# Nanobody edits against a Jeotgalicoccus IDEAL domain protein

Target sequence: MEKRTINILSQKRAFLDAINDLSSDMVLQDSIKAYYRELYNEKIETALIVKDKETFIKYTDLLNEL

Starting nanobody (VHH, 115 residues): QVQLVESGGGLVQAGGSLRLSCAASGFIDSIEYMAWYRQAPGKEREWVAAIAIVFDIIKYADSVKGRFTISRDNAKNTVYLQMNSLKPEDTAVYYCYVFSGTRYWGQGTQVTVSA

The predicted pose of the binder on its target:
Amino acid sequence: MEKRTINILSQKRAFLDAINDLSSDMVLQDSIKAYYRELYNEKIETALIVKDKETFIKYTDLLNEL
Amino acid sequence: QVQLVESGGGLVQAGGSLRLSCAASGFIDSIEYMAWYRQAPGKEREWVAAIAIVFDIIKYADSVKGRFTISRDNAKNTVYLQMNSLKPEDTAVYYCYVFSGTRYWGQGTQVTVSA
């Protein structure tokens, strides 16, 4: 991995960490969790229709981590 | 039209057991996935356990692993949740969910676990 690529990834991670800090508000956290819960349920349902076992496992694991 | 009906909820002391049942009021073709969710007062609804019939997989939330068992009766298209070693934090309305290309939700059954 080139040093420039590593620096870009480090900046992206720092940006995501800042967003997480701003989302520490209980109301915003609940809204974010509700959004991802619905998104993951939609991904699970699509995986069931198309019989994609790996996608089903991925998104049920993500649903469990909320 | 078709409705899911949960039963088996109630009041139980910590350490006790309850068995929830969920049955459809009519026929649902090609059920792919059956699940239980729960919602405690002031909290978001959370996933508890599921059977993915299409993949022959059973999965549990970490908070209930080893204490809860999901099962189904193929002949009746009924799903069960055996809840053992219940804790006050398991207190919630428990909802049945069925997916068959279409979402079906039950009306919920109250489970209350007293200390």

The site lay on the helices of the IDEAL domain protein and the loop containing Lys51 and Asp52. It combined a nonpolar patch around target Leu48 and Phe56 with acidic residues such as Glu38, Glu45 and Asp61. Residues are numbered sequentially along each chain, without an antibody numbering scheme.

All structures and outcomes are computed predictions, with no measured affinities behind them. Each round edited the best nanobody so far, called the reference, and was compared with it.

## CDR3 and CDR1 against the helical face

In round 1, R103L was predicted to be harmful. Arg103 in CDR3 had formed salt bridges with target Glu38 and Glu45, which leucine cannot make, and the variant found no reliable placement. A positive charge probably suits this acidic stretch.

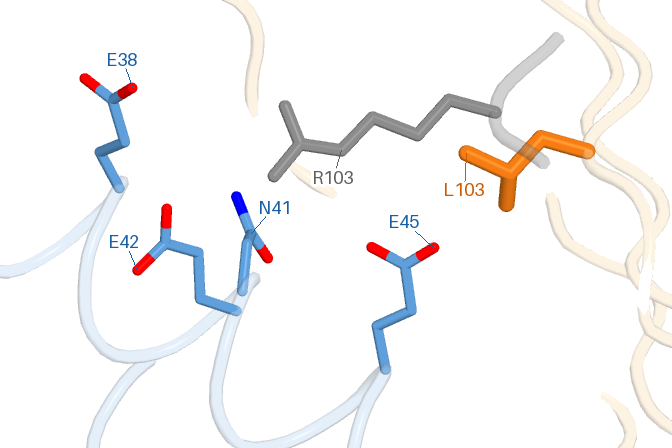
R103L near target Glu38, Asn41, Glu42 and Glu45, with the old side chain gray, the new one orange and target residues blue. Only one of the repeated predictions is pictured each time, with dashes for its possible hydrogen bonds; a bond that most other predictions lack is treated as absent in the text.

Round 2 tested Y33F, which was predicted to be harmful. Tyr33 in CDR1 had rested against target Leu48 and Phe56. Phenylalanine keeps the ring, yet the complex became uncertain. No hydrogen bond from the hydroxyl had been seen, so the contacts leave this unexplained.

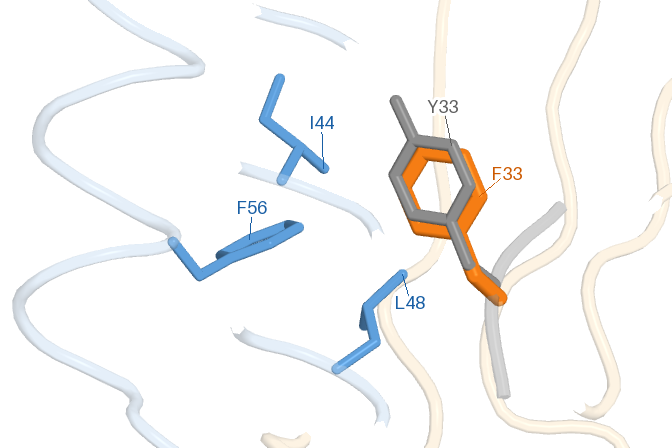
Y33F beside target Ile44, Leu48 and Phe56.

Y33I/I57K, in round 3, was predicted to be very harmful, and no dependable binding mode emerged. The pair removed the ring at position 33 and replaced CDR2 Ile57, which had touched target Lys53, Phe56 and Ile57, with a charged residue. Lost packing or repulsion from Lys53 could each have contributed.

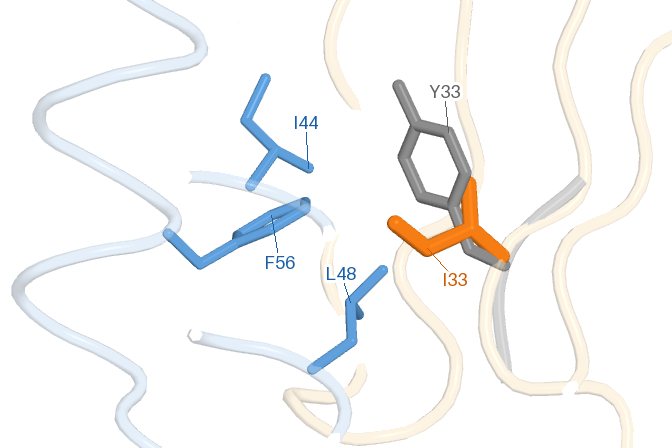
Y33I laid onto the earlier design's pose, with target Ile44, Leu48 and Phe56.

For round 4, the edit F99L was predicted to be helpful. Phe99 in CDR3 had contacted target Glu45, Leu48 and Ile49, whereas leucine kept only Leu48. The framework also readjusted: its hydrogen bonds to target Arg37 and Asn41 disappeared, while binder Glu44 reached Ala34, Trp47 moved from Asn64 to Thr60, and the Tyr60 backbone bonded to Asn64. The smaller side chain may have let the nanobody settle more comfortably. This variant became the reference.

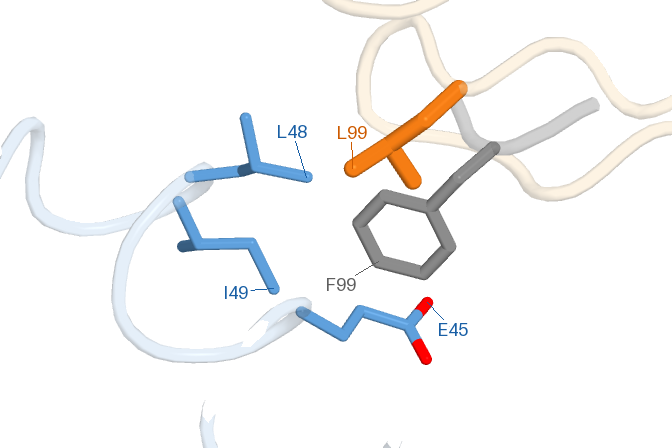
F99L beside target Glu45, Leu48 and Ile49.

L99G followed in round 5 and was predicted to be strongly harmful. Glycine removed the side chain that had met target Leu48, and the nanobody could not be placed with confidence. Some nonpolar bulk appeared necessary here.

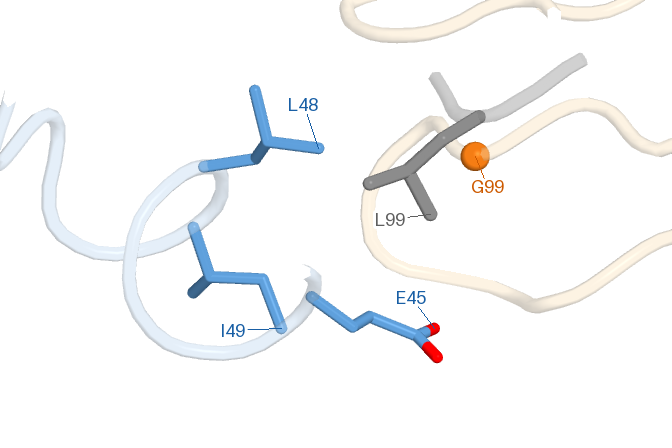
L99G with target Glu45, Leu48 and Ile49.

## CDR2 and CDR3 around Leu48

In round 6, F55E was predicted to be severely harmful. Phe55 in CDR2 had lain across target Leu48, Lys51, Asp52, Lys53 and Phe56. The glutamate variant had no convincing pose, suggesting that the nearby lysines could not compensate for losing a broad nonpolar surface.

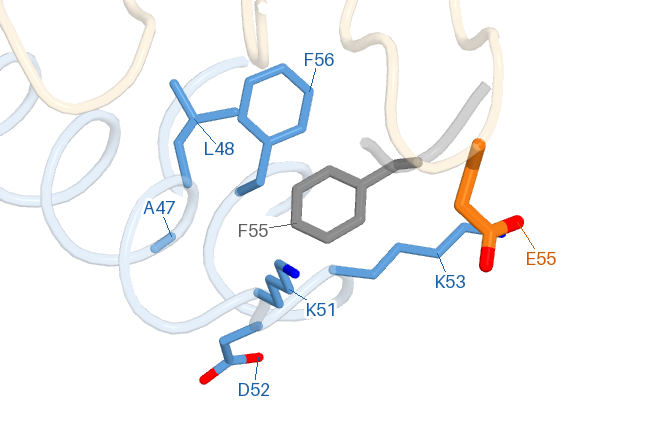
F55E laid onto the earlier design's pose, with target Ala47, Leu48, Lys51, Asp52, Lys53 and Phe56.

Round 7 introduced L99Y, predicted to be highly harmful. Exchanging the leucine against target Leu48 for tyrosine left the pose unresolved. As phenylalanine had also fared worse than leucine, a rigid ring probably fitted poorly, and the hydroxyl may have added crowding.

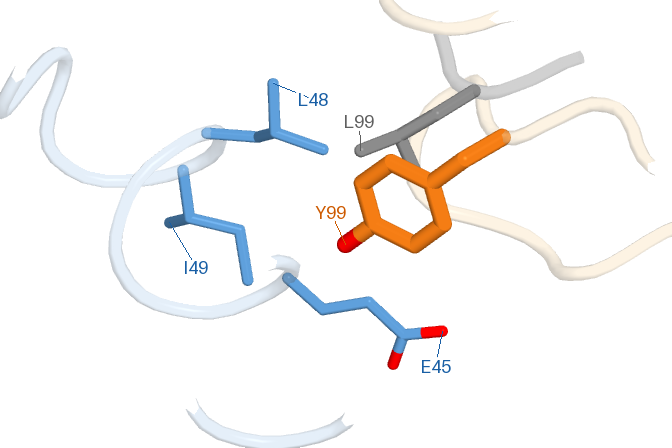
L99Y near target Glu45, Leu48 and Ile49.

The round 8 pair, V54K/L99R, was predicted to be very harmful and yielded no trustworthy complex. CDR2 Val54 had touched target Lys51, where lysine could be repelled, while arginine brought a charge to the contact with Leu48. The two effects could not be separated.

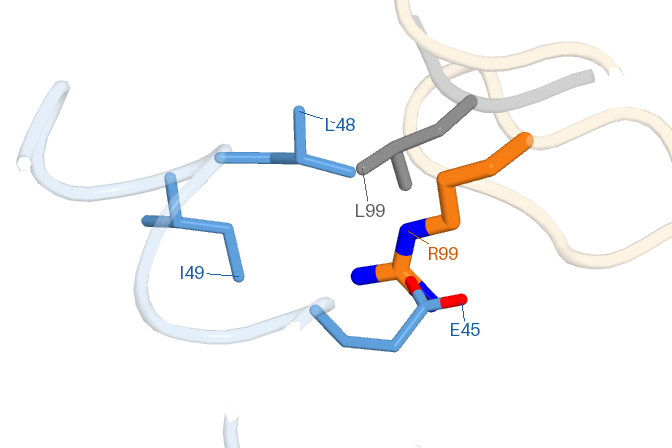
L99R with target Glu45, Leu48 and Ile49.

Round 9 combined F55I/K59N, which was predicted to be strongly harmful. Isoleucine lacks the flat ring that had covered the target loop. CDR2 Lys59 had made a hydrogen bond to target Thr60 and a salt bridge with Asp61, and asparagine is shorter and uncharged. Either edit might explain why no clear pose remained.

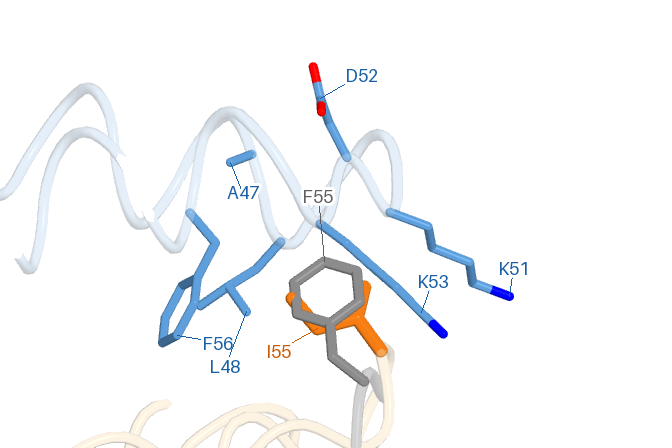
F55I beside target Ala47, Leu48, Lys51, Asp52, Lys53 and Phe56.

V54I/T102G, in round 10, was predicted to be harmless but no improvement. Ile54 kept valine's contact with target Lys51 and also reached Leu48, while neither threonine nor glycine at CDR3 position 102 engaged the target consistently. The pair was not retained.

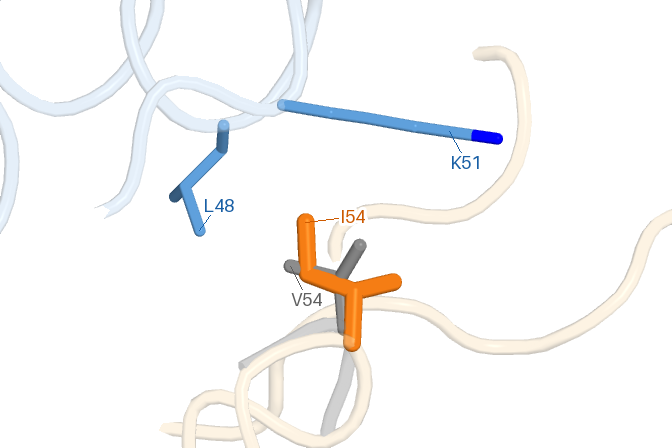
V54I next to target Leu48 and Lys51.

## CDR2 over Phe56

In round 11, K59R was predicted to be helpful. Arginine preserved the hydrogen bond to target Thr60 and the salt bridge with Asp61, and added packing against Phe56, which binder Ile57 now also touched. The flat guanidinium group probably suited a position between an aromatic ring and a carboxylate. The edit joined Leu99 in the reference.

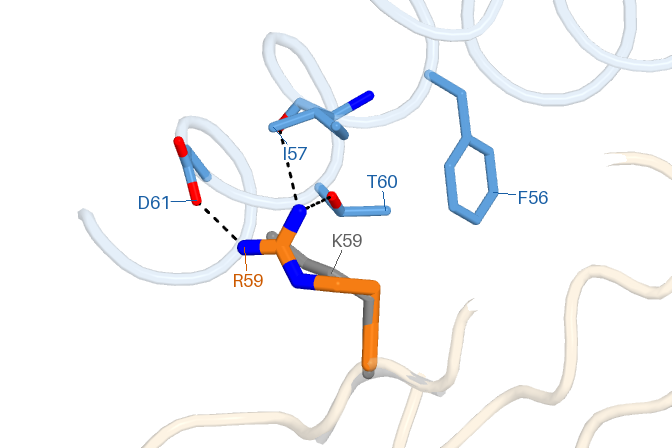
K59R with target Phe56, Ile57, Thr60 and Asp61.

Round 12 brought I57W/L99M, a pair predicted to be helpful, and the pose shifted. Where isoleucine had met target Lys53, Phe56 and Ile57, tryptophan spread over Leu48, Lys51, Asp52, Lys53 and Phe56. Met99 left Leu48 for target Asn41, Ile44 and Glu45. Binder Tyr33 gained Ile44 and Tyr37 gained Arg37, although Val54 lost Lys51 and Phe55 lost Asp52. Binder Glu32 also gave up a salt bridge with Lys51 and approached the like-charged Glu45. The broad indole and flexible methionine may together have outweighed these costs, and both were carried forward.

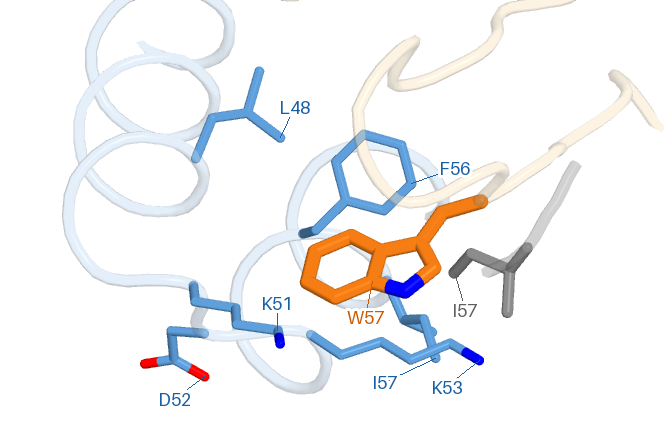
I57W among target Leu48, Lys51, Asp52, Lys53, Phe56 and Ile57.

V54I alone, in round 13, was predicted to be harmless, leaving the design essentially unchanged. Neither side chain made lasting contact with the target in the shifted pose, which probably explained the indifference. The reference kept valine.

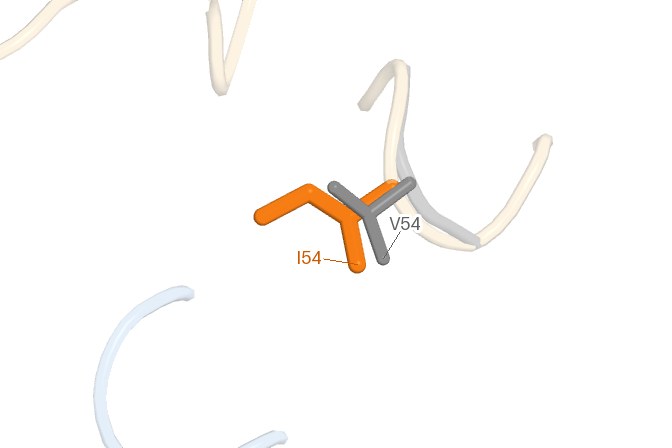
V54I, with no target residue close enough to be drawn.

## Aromatic side chains across the interface

In round 14, Y97F was predicted to be very harmful. Tyr97 in CDR3 had rested on target Asn41, while phenylalanine made no stable contact. In CDR2, Trp57 lost target Leu48 and Asp52 as Phe55 gained Asp52, Lys53 and Phe56. The hydroxyl may have helped seat the nanobody on this polar stretch, where Tyr97 had hydrogen-bonded to Glu45 in the starting design.

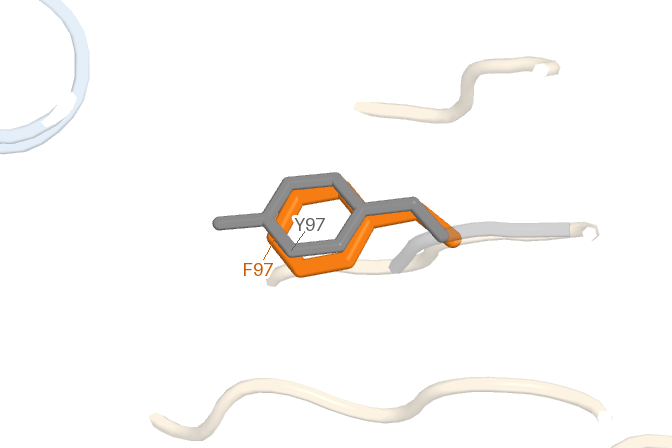
Y97F with the old binder laid onto the new pose and no target residue close enough to be drawn.

The round 15 edit, W57L, was predicted to be harmful. Leucine reached only target Phe56 and Ile57, giving up tryptophan's hold on Leu48 and the loop. Binder Phe55 took over some of that surface, but Tyr33 lost Ile44 and Tyr37 lost Arg37. With Met99 unchanged, this indicated that tryptophan itself contributed.

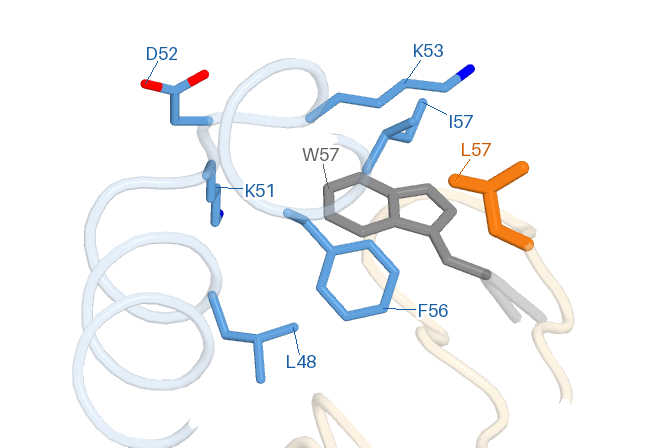
W57L with target Leu48, Lys51, Asp52, Lys53, Phe56 and Ile57.

Round 16 tested W57G, which was predicted to be severely harmful. Position 57 lost all steady contact and the pose moved, with the same gains for Phe55 and losses for Tyr33 and Tyr37. The decline from tryptophan through leucine to glycine suggested that this position rewarded a large nonpolar surface.

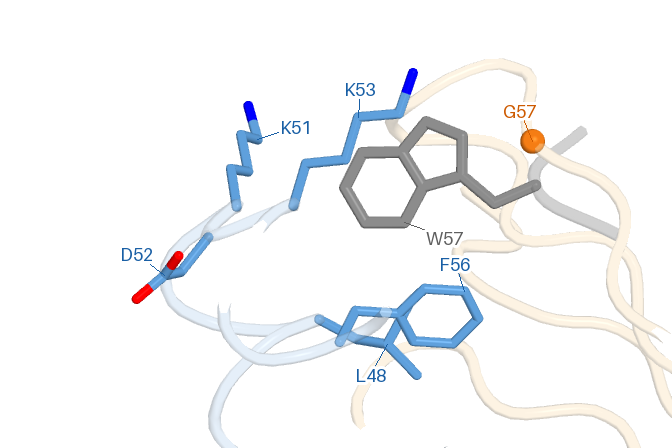
W57G near target Leu48, Lys51, Asp52, Lys53 and Phe56.

V54I/Y97F, in round 17, was predicted to be strongly harmful, with no reliable placement. Val54 had been clear of the target, and Tyr97 had touched Asn41. Given the single edits in rounds 13 and 14, the missing hydroxyl was the likely cause.

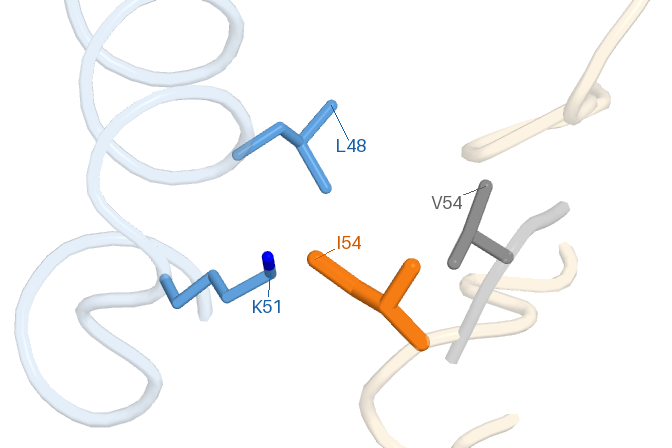
V54I with target Leu48 and Lys51.

In round 18, Y33F on the current reference was predicted to be very harmful. Tyr33 had been contacting target Ile44, Leu48 and Phe56, and phenylalanine again left the complex uncertain. The hydroxyl thus seemed important in both backgrounds, although the contacts did not show why.

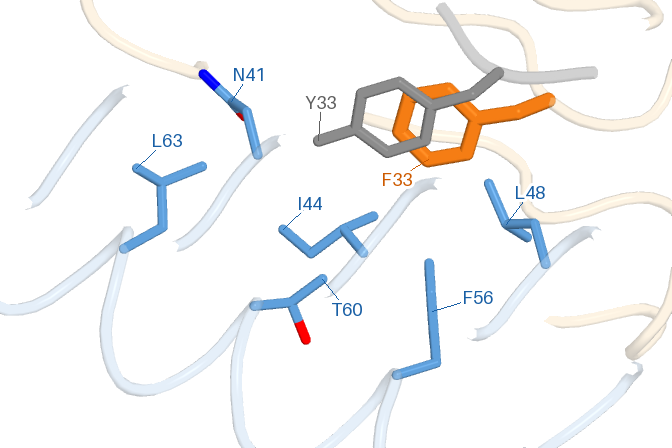
Y33F among target Asn41, Ile44, Leu48, Phe56, Thr60 and Leu63.

## The interface as a whole

The best design came from round 12 and differed from the start by I57W/K59R/F99M. It was predicted to be far better than the starting nanobody, with moderate confidence in its modelled interface.

Final nanobody: QVQLVESGGGLVQAGGSLRLSCAASGFIDSIEYMAWYRQAPGKEREWVAAIAIVFDWIRYADSVKGRFTISRDNAKNTVYLQMNSLKPEDTAVYYCYVMSGTRYWGQGTQVTVSA

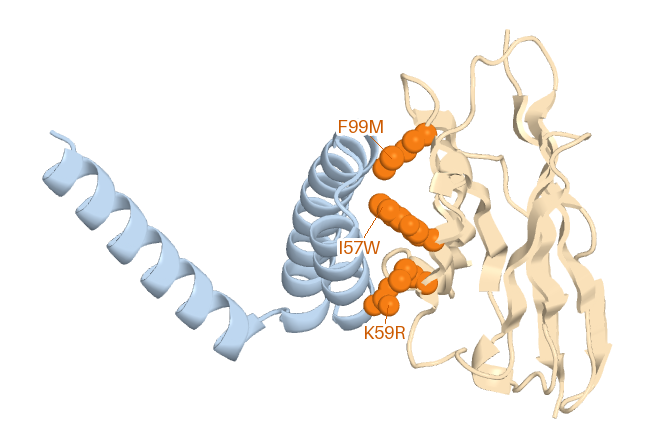
The final complex, with the target pale blue, the binder pale orange and side chains that differ from the start as orange spheres.

The predictions favored aromatic coverage of target Leu48, Phe56 and the adjoining loop, supplied by binder Tyr33, Phe55 and Trp57. Position 99 suited a medium-sized, nonaromatic, nonpolar side chain such as leucine or methionine. Positive charges belonged beside the target's acidic residues: Arg103 at Glu45, and Arg59 at Asp61, where it also met Phe56 and Thr60. Binder Tyr97 was favored against Asn41. Framework Tyr37, Glu44, Trp47 and Asp62 extended the interface but were never edited, while position 54 accepted valine or isoleucine.

The predictions argued against removing the hydroxyl from Tyr33 or Tyr97, shrinking Trp57, replacing Arg103 with leucine, and placing glycine or a ring at position 99. They also disfavored charged residues against the nonpolar patch, although only F55E tested this in isolation.